# Shaping a minibinder for a phosphohistidine phosphatase

The starting design is an 83-residue helical minibinder that lays its second and third helices against a phosphohistidine phosphatase from Cytophagia.

Target sequence: MMKKLLYLVRHGQAEDRAPMFRDFERELTSQGIMDSARMGKYLAQKSTQVDRMVTSSAARAYQTAKVMAEQLGYEQEAIVCVDKLYDGGPQAYLEAVNTTPENCSVLMLFGHNPDITYFGEYLTRSDVSSMEKGAVAIYEFEDLSWAEVSAKTARLLGYESPRQIRLS

Starting binder: SSERIQEQLDEIEALLDQLPSSTFADALKDAIEQAKEALEEGDMEELQELVDMLEMAVEVIDDSEIARKIAEKVEALQEEINQ

Backbone model:
């Protein structure tokens, strides 16, 4: 039985929209960085091993990925940035999944509401609550290639948010 | 007193400097510098926010000796703020 895991991560808390910054360049607050570090540590304590990290190129999403990579022991230089995850709709997330190398069993995608939430709904064909900032939704696929991932092919294994996790 | 709070902030910052370079450690040091500015302006709410953040952040630090020392300083900082 072949199993694949997808971790969908919404970026952490970011600075308010300031007139002097474009939205794309908005960065995580210190709290957003701390939340992402705690989430990464939490997943590391559960022995999570990530084969591939793919993120929106927006600063806040990349920073979330970078901080979690630090905690998970994932090489920062191996993080893949994909511009379409910023504004390409849920289809961009599906494309990122469908093009994942088959030697990867665990994929982590970092992105933005509302599209990341809509993508999760697409994968399970169920209404799910909007993802919280810094939260992680975990999906499982059995006996499928990444290229075969489509509607209603995932089982939701869990959902973790920075406010609810406890470190050991 | 303001001088004692400043001293605690400096000591926590020095402990963070002993950690390996990381986005996490850099963000905490930046938050400490912002708290020093808040202290000069008398903004105790922002200072309390730093204390709350540091209490959560200690759980992330892998070096248990540094984490313990930071936790002790954070506790002392909380006591000064409550006065």
């Amino acid at each position: 039985m072949m199993k694949k895991l997808l971790y969908l991560v919404r970026h952490g808390q970011a600075e308010d929209r300031a007139p002097m910054f474009r939205d794309f360049e908005r960065e995580l607050t210190s709290q957003g960085i701390m939340d992402s570090a705690r989430m990464g540590k939490y997943l590391a304590q559960k022995s999570t091993q990530v084969d591939r990290m793919v993120t929106s190129s927006a600063a806040r999403a990349y920073q979330t990925a970078k901080v979690m990579a630090e905690q998970l022991g994932y090489e920062q230089e191996a993080i893949v940035c994909v511009d379409k995850l910023y504004d390409g709709g849920p289809q961009a997330y599906l494309e990122a999944v469908n093009t994942t190398p088959e030697n990867c069993s665990v994929l982590m995608l970092f992105g933005h509401n509302p599209d990341i939430t809509y993508f999760g709904e697409y994968l399970t064909r169920s209404d799910v609550s909007s993802m919280e900032k810094g939260a992680v939704a975990i999906y499982e696929f059995e006996d499928l290639s990444w290229a075969e991932v489509s509607a209603k092919t995932a089982r939701l294994l869990g959902y973790e948010s920075p406010r609810q996790i406890r470190l050991s | 007193s303001s001088e004692r709070i400043q001293e605690q902030l400096d000591e926590i910052e020095a402990l963070l400097d002993q950690l390996p370079s990381s986005t996490f450690a850099d963000a905490l040091k930046d938050a400490i510098e912002q708290a020093k500015e808040a202290l000069e302006e008398g903004d105790m709410e922002e200072l309390q926010e730093l204390v709350d953040m540091l209490e959560m952040a200690v759980e992330v630090i892998d070096d248990s000796e540094i984490a313990r020392k930071i936790a002790e300083k954070v506790e002392a900082l909380q006591e000064e703020i409550n006065q």

From helix 2, binder T23, F24 and A27 meet target I33, A37, V67 and E70. From helix 3, binder M53, M56 and V60 cover the target helix running from S30 to R38. Binder E59 and D62 form salt bridges with target R38 and K41, respectively.

Every structure and outcome here comes from computational prediction, not measurement. Each mutant is built on and compared with the best design so far, called the reference. All changes are to the binder.

## 1. A57G/V60G

Q: Binder A57 grazes target M34, and V60 packs against target A37 and R38. What happens when both become glycine?

A: The predicted effect is strongly negative. G60 makes a backbone hydrogen bond to target Q71 but loses the valine's packing, and the binder's D62 salt bridge disappears. Two glycines probably also loosen helix 3.

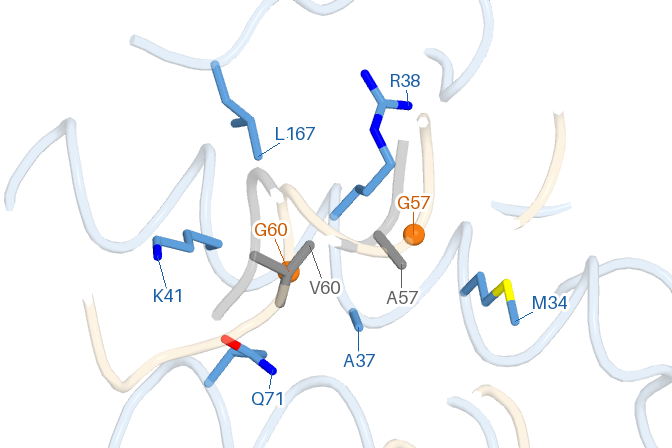
V60G and A57G near target M34, A37, R38 and Q71, with old side chains gray, new ones orange and target residues blue. The close-ups each come from a single predicted structure, whose polar contacts are dashed; the text goes by what most predictions agree on, which may be fewer bonds.

## 2. T23K/M53T/D62L

Q: Binder T23 touches target I33 and V67 and hydrogen-bonds to E70, M53 covers target S30, Q31 and M34, and D62 pairs with target K41. How does replacing all three fare?

A: The calculation heavily disfavors it and finds no reliable pose. Leucine cannot form a salt bridge, but no single change can be blamed.

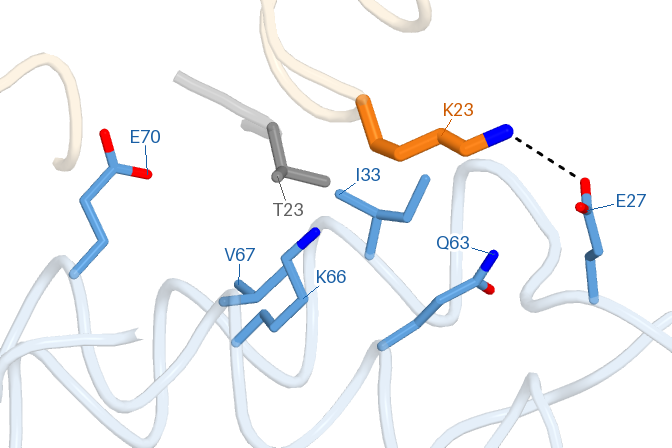
T23K among target I33, K66, V67 and E70.

## 3. T23F/M56V/V60M

Q: Binder M56 lies on target M34 and R38, V60 on A37 and R38, and T23 beside V67 and E70. What do differently shaped hydrophobic residues do here?

A: They are expected to hurt badly, and the binder's placement becomes uncertain. The larger F23 and M60 may crowd the interface, though there are no dependable contacts to confirm it.

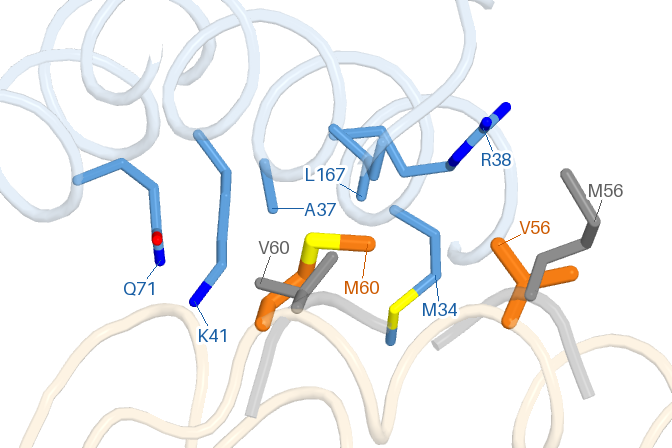
V60M and M56V beside target M34, A37 and R38.

## 4. M53I/E59K

Q: Binder M53 rests on target S30, Q31 and M34, while E59 pairs with target R38 and touches L167. What follows from a branched side chain and a reversed charge?

A: The predicted effect is sharply negative, with no convincing pose. Repulsion between K59 and target R38 is plausible, but isoleucine may contribute too.

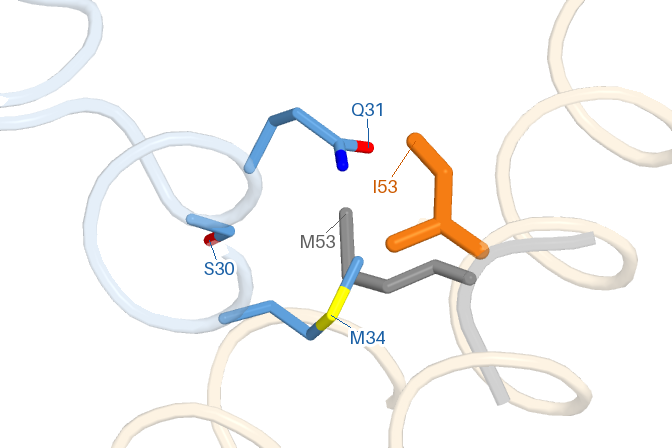
M53I near target S30, Q31 and M34, with the mutant laid onto the earlier design's pose.

## 5. T23P/M56K

Q: Binder T23 hydrogen-bonds to target E70 through backbone and side chain, and M56 packs on target M34 and R38. How do proline and lysine compare?

A: This mutant is disfavored by the calculation. K56 still lies against target R38 and adds a backbone hydrogen bond to it, whereas P23 only brushes target I33. Proline, which has no backbone NH to offer E70, is the likelier cause.

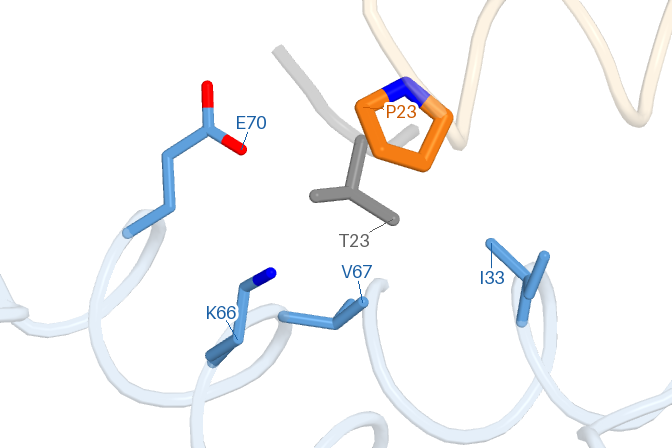
T23P beside target I33, V67 and E70.

## 6. S22D/D62S

Q: Binder S22 sits lightly against target E70, and D62 pairs with target K41. What if the loop aspartate moves from 62 to 22?

A: The move is expected to hurt. D22 puts a negative charge beside target E70, and S62 scarcely reaches K41. An attraction has apparently been traded for a repulsion.

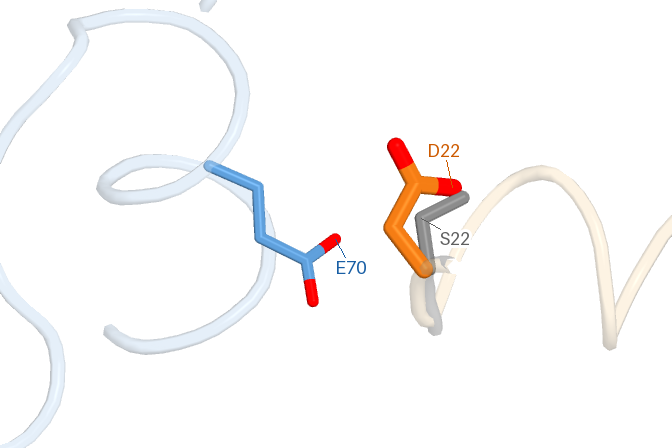
S22D next to target E70.

## 7. E59D/V60A

Q: Binder E59 and V60 both contact target R38, and also touch L167 and A37, respectively. What does shortening both do?

A: The calculation sees little difference, so the reference stays. D59 loses the salt bridge but keeps target L167, while A60 retains its packing and makes a backbone hydrogen bond to target Q71. That salt bridge looks dispensable.

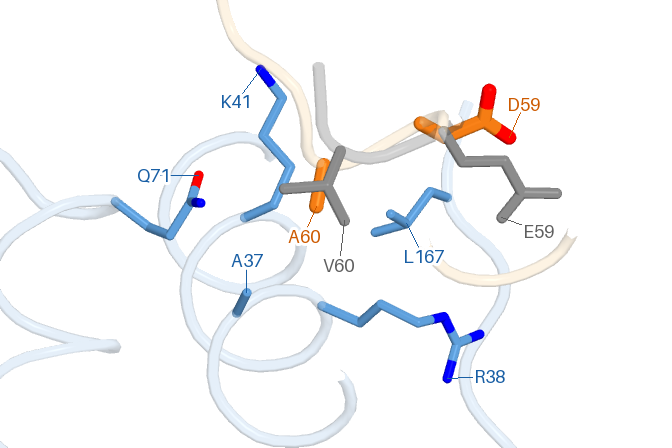
V60A and E59D near target A37, R38, Q71 and L167.

## 8. F24L/A57I

Q: Binder F24 packs on target A37, and A57 just reaches target M34. What comes of shrinking one and enlarging the other?

A: The pair is strongly disfavored in the prediction. L24 still meets target A37 and I57 presses on M34 and R38, while binder M56 loses M34 and the E59 salt bridge breaks. Either the missing ring or crowding at 57 could be responsible.

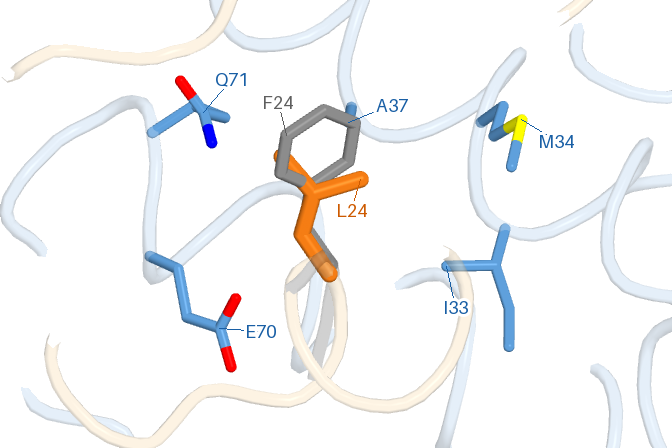
F24L among target I33, M34, A37 and E70.

## 9. A27G/E59P

Q: Binder A27 packs on target I33, and E59 contacts target R38 and L167. How do glycine and proline fare in these helices?

A: The predicted effect is positive, and this becomes the reference. G27 skims target S30, I33 and M34, and P59 keeps L167 without the salt bridge. Binder F24 and L28 now pack on target M34, as in several earlier mutants, and binder Q34 hydrogen-bonds to target S30. Helix 2 may settle closer, but neither change is isolated.

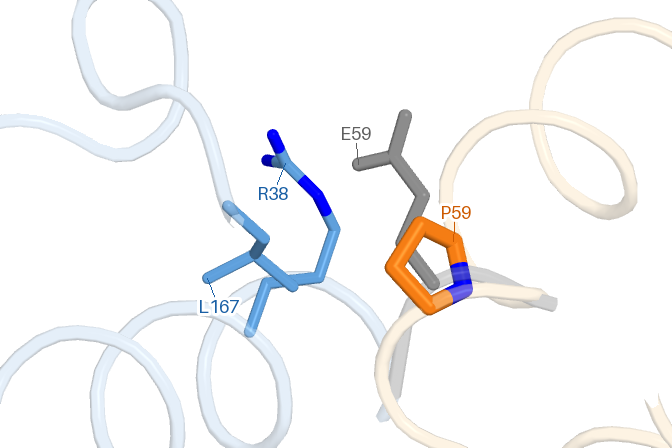
E59P beside target R38 and L167.

## 10. S22R/M56E/V60Q

Q: Binder S22 grazes target E70, while M56 and V60 lie against target R38. What happens with charged or polar residues at all three?

A: This is expected to hurt severely, and no trustworthy pose emerges. The charges look complementary, but giving up hydrophobic packing at 56 and 60 may cost more than they offer.

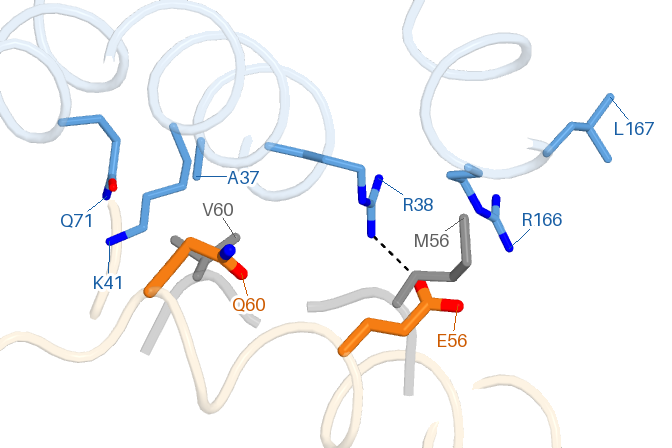
V60Q and M56E near target A37, R38 and K41.

## 11. F24V/M56E

Q: Binder F24 covers target M34 and A37 and makes a backbone hydrogen bond to E70, while M56 lies along target R38. What do valine and glutamate bring?

A: Their predicted effect is negative. V24 keeps only target M34, and E56 hardly touches R38. The binder also loses its hydrogen bonds to target E70 and its salt bridge to K41, suggesting that the smaller side chain lets it shift.

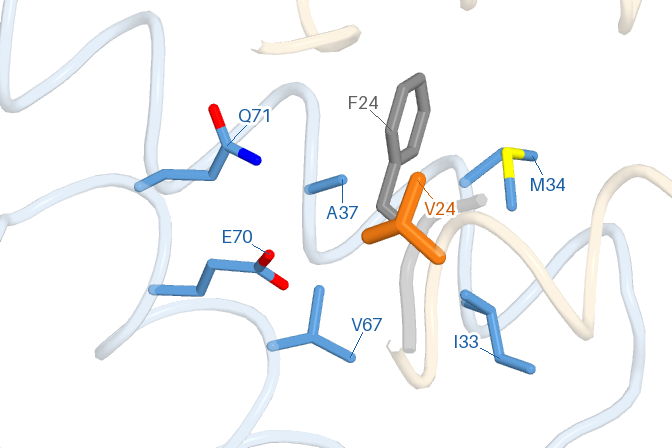
F24V among target M34, A37, V67 and E70.

## 12. M56E/A57F

Q: In the reference, binder M56 packs on target R38 and A57 on target M34. How does glutamate fare alongside phenylalanine?

A: The calculation disfavors this by a wide margin. E56 only grazes target Q31 and R38, again without a salt bridge. F57 contacts target M34 and R38, much as isoleucine did, hinting that bulk here disturbs the fit.

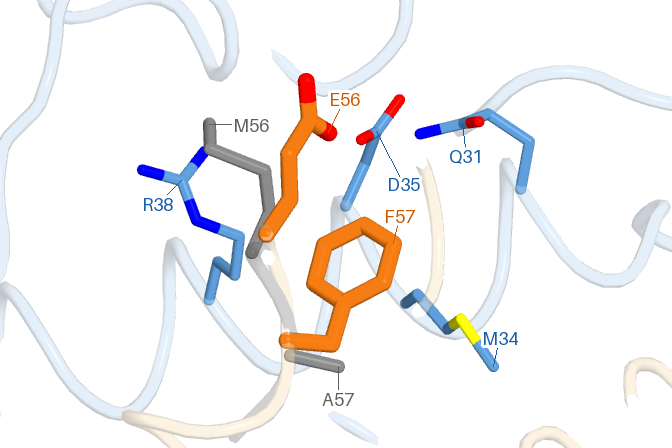
A57F and M56E facing target Q31, M34, D35 and R38.

## 13. T23L/M56K/N82G

Q: Binder T23 contacts target V67 and E70, M56 contacts target R38, and N82 makes no lasting contact. What is their combined effect?

A: The predicted effect is about neutral, and the reference stands. L23 keeps the backbone hydrogen bond to target E70 and packs on K66, V67 and E70, perhaps making up for the lost hydroxyl. K56 preserves methionine's contacts, and G82 stays clear of the target.

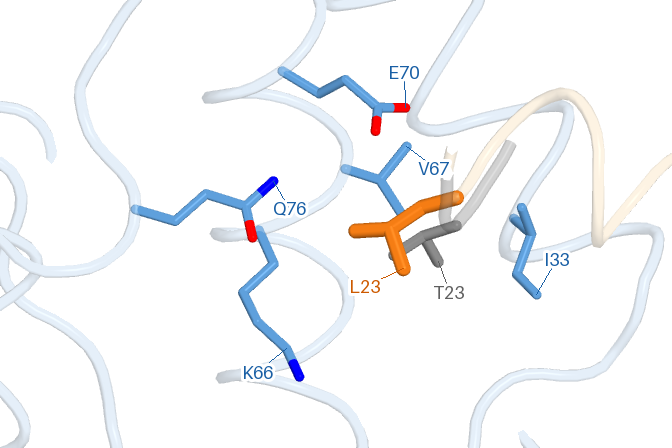
T23L against target K66, V67 and E70.

## 14. F24L/M56F

Q: Binder F24 touches target M34, A37 and E70, and M56 touches target R38. What if the aromatic ring moves from 24 to 56?

A: The predicted effect is very negative. F56 retains the contacts with target R38, but L24 loses A37 and the backbone bond to E70. Every mutant lacking F24 has fared worse, which suggests the ring matters, though it is never changed alone.

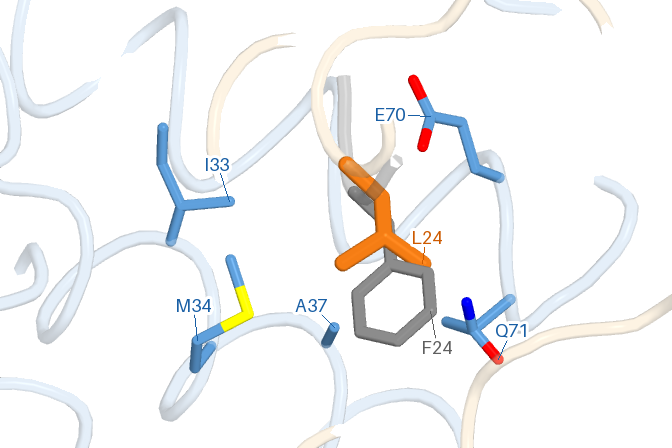
F24L near target M34, A37 and E70.

## 15. L28M/M53N

Q: Binder L28 packs on target M34, and M53 spreads across target S30, Q31 and M34. How do methionine and asparagine compare?

A: The calculation favors them, giving a new reference. M28 holds on to target M34, although binder F24 lets go of it. N53 packs against and hydrogen-bonds to target Q31, so an amide may suit this polar edge.

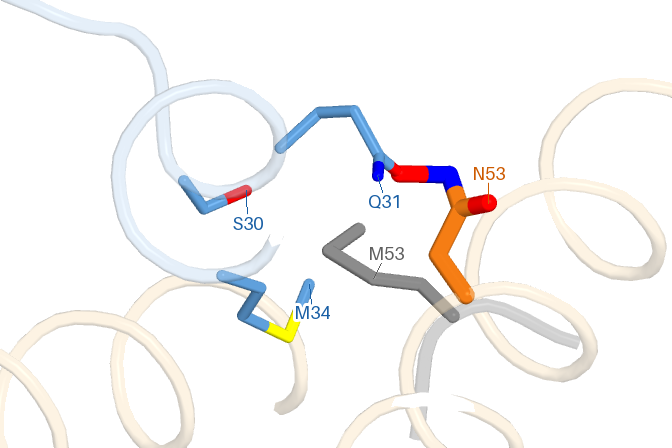
M53N beside target S30, Q31 and M34.

## 16. Q34M/L50R

Q: Binder Q34 hydrogen-bonds to target S30, which binder L50 only brushes. What happens when both are replaced?

A: The changes are expected to hurt. Both new side chains merely graze target S30. The lost hydrogen bond is a likely reason, though arginine might also disturb the binder's own packing.

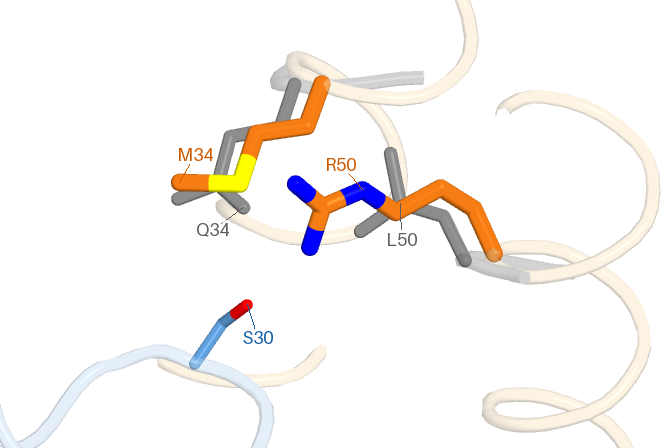
Q34M and L50R around target S30.

## 17. T23L/D30M/M56K

Q: Binder D30 scarcely touches target S30, T23 contacts target I33, V67 and E70, and M56 contacts target R38. What do these three changes do together?

A: They are expected to help, and the mutant becomes the reference. L23 and K56 repeat their contacts from mutant 13, while binder M30 packs on target S30 and I33. That added hydrophobic cover may explain the gain, but mutant 13 had a different background, so D30M is not isolated.

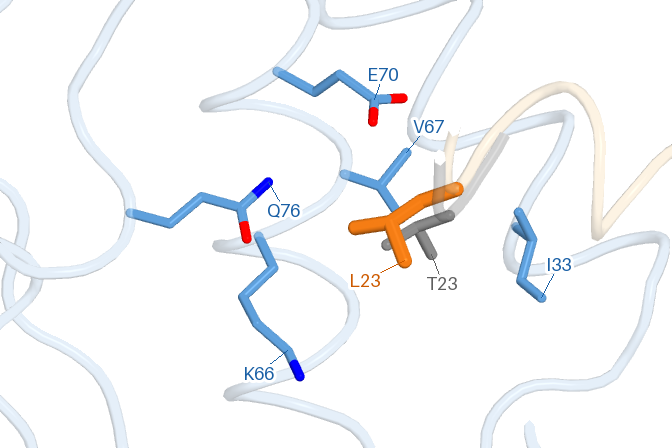
T23L among target I33, K66, V67 and E70.

## 18. L23F/N53R/A57R

Q: Binder L23 packs on target K66, V67 and E70, N53 bonds to target Q31, and A57 rests on target M34. What do three larger residues do?

A: They are strongly disfavored by the calculation, and the binder moves to another surface. F23 lands among target P90, Q91, L94, Y118 and Y122, R53 sits near the like-charged target R60, and R57 pairs with target D115. The original site probably cannot accommodate them together.

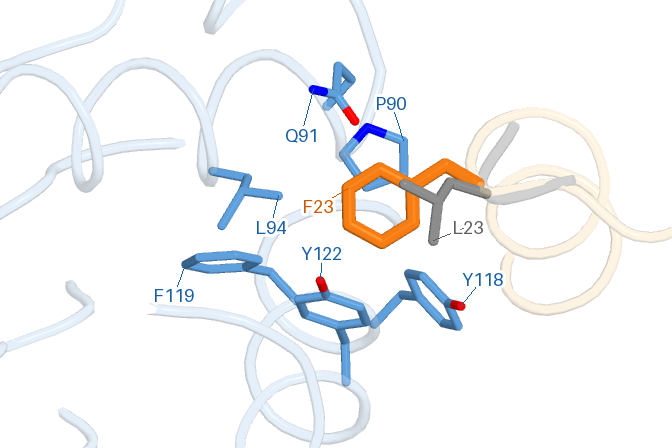
L23F near target P90, L94, Y118 and Y122, with the old binder laid onto the new pose.

## The final design

The best design is mutant 17, carrying T23L/A27G/L28M/D30M/M53N/M56K/E59P. Its interface is modelled with confidence, and the calculation favors it far above the start.

Final binder: SSERIQEQLDEIEALLDQLPSSLFADGMKMAIEQAKEALEEGDMEELQELVDNLEKAVPVIDDSEIARKIAEKVEALQEEINQ

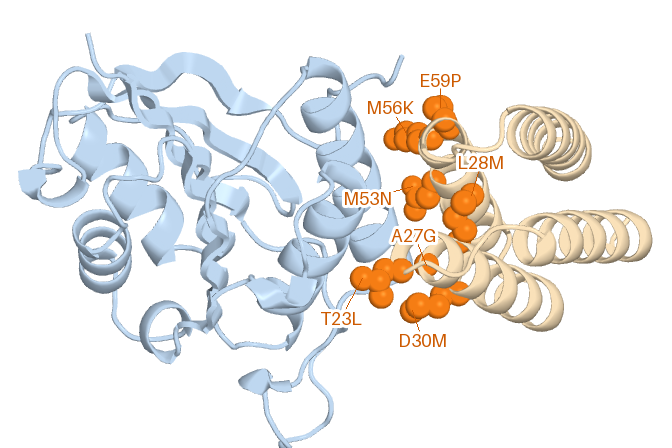
The final complex, with the target pale blue, the binder pale orange and side chains that differ from the start as orange spheres.

## What this target wants

On helix 2, the predictions favor hydrophobic cover: leucine at 23 against target K66, V67 and E70, phenylalanine at 24 over target A37, and methionines at 28 and 30 on target M34 and I33. The backbone at 23 and 24 hydrogen-bonds to target E70, and glycine is accepted at 27.

On helix 3, they favor a long, flexible methionine or lysine at 56 along target R38, alanine at 57, and valine or alanine at 60. Proline at 59 can touch target L167 with no salt bridge needed. Polar partners belong at the edges: binder Q34 for target S30, N53 for target Q31, and D62 for target K41.

The predictions argue against replacing F24, bulk at 57 or 60, paired glycines in helix 3, glutamate at 56, an acid at 22, and proline, lysine or phenylalanine at 23. Because every mutant combines changes, these position-by-position preferences remain inferences.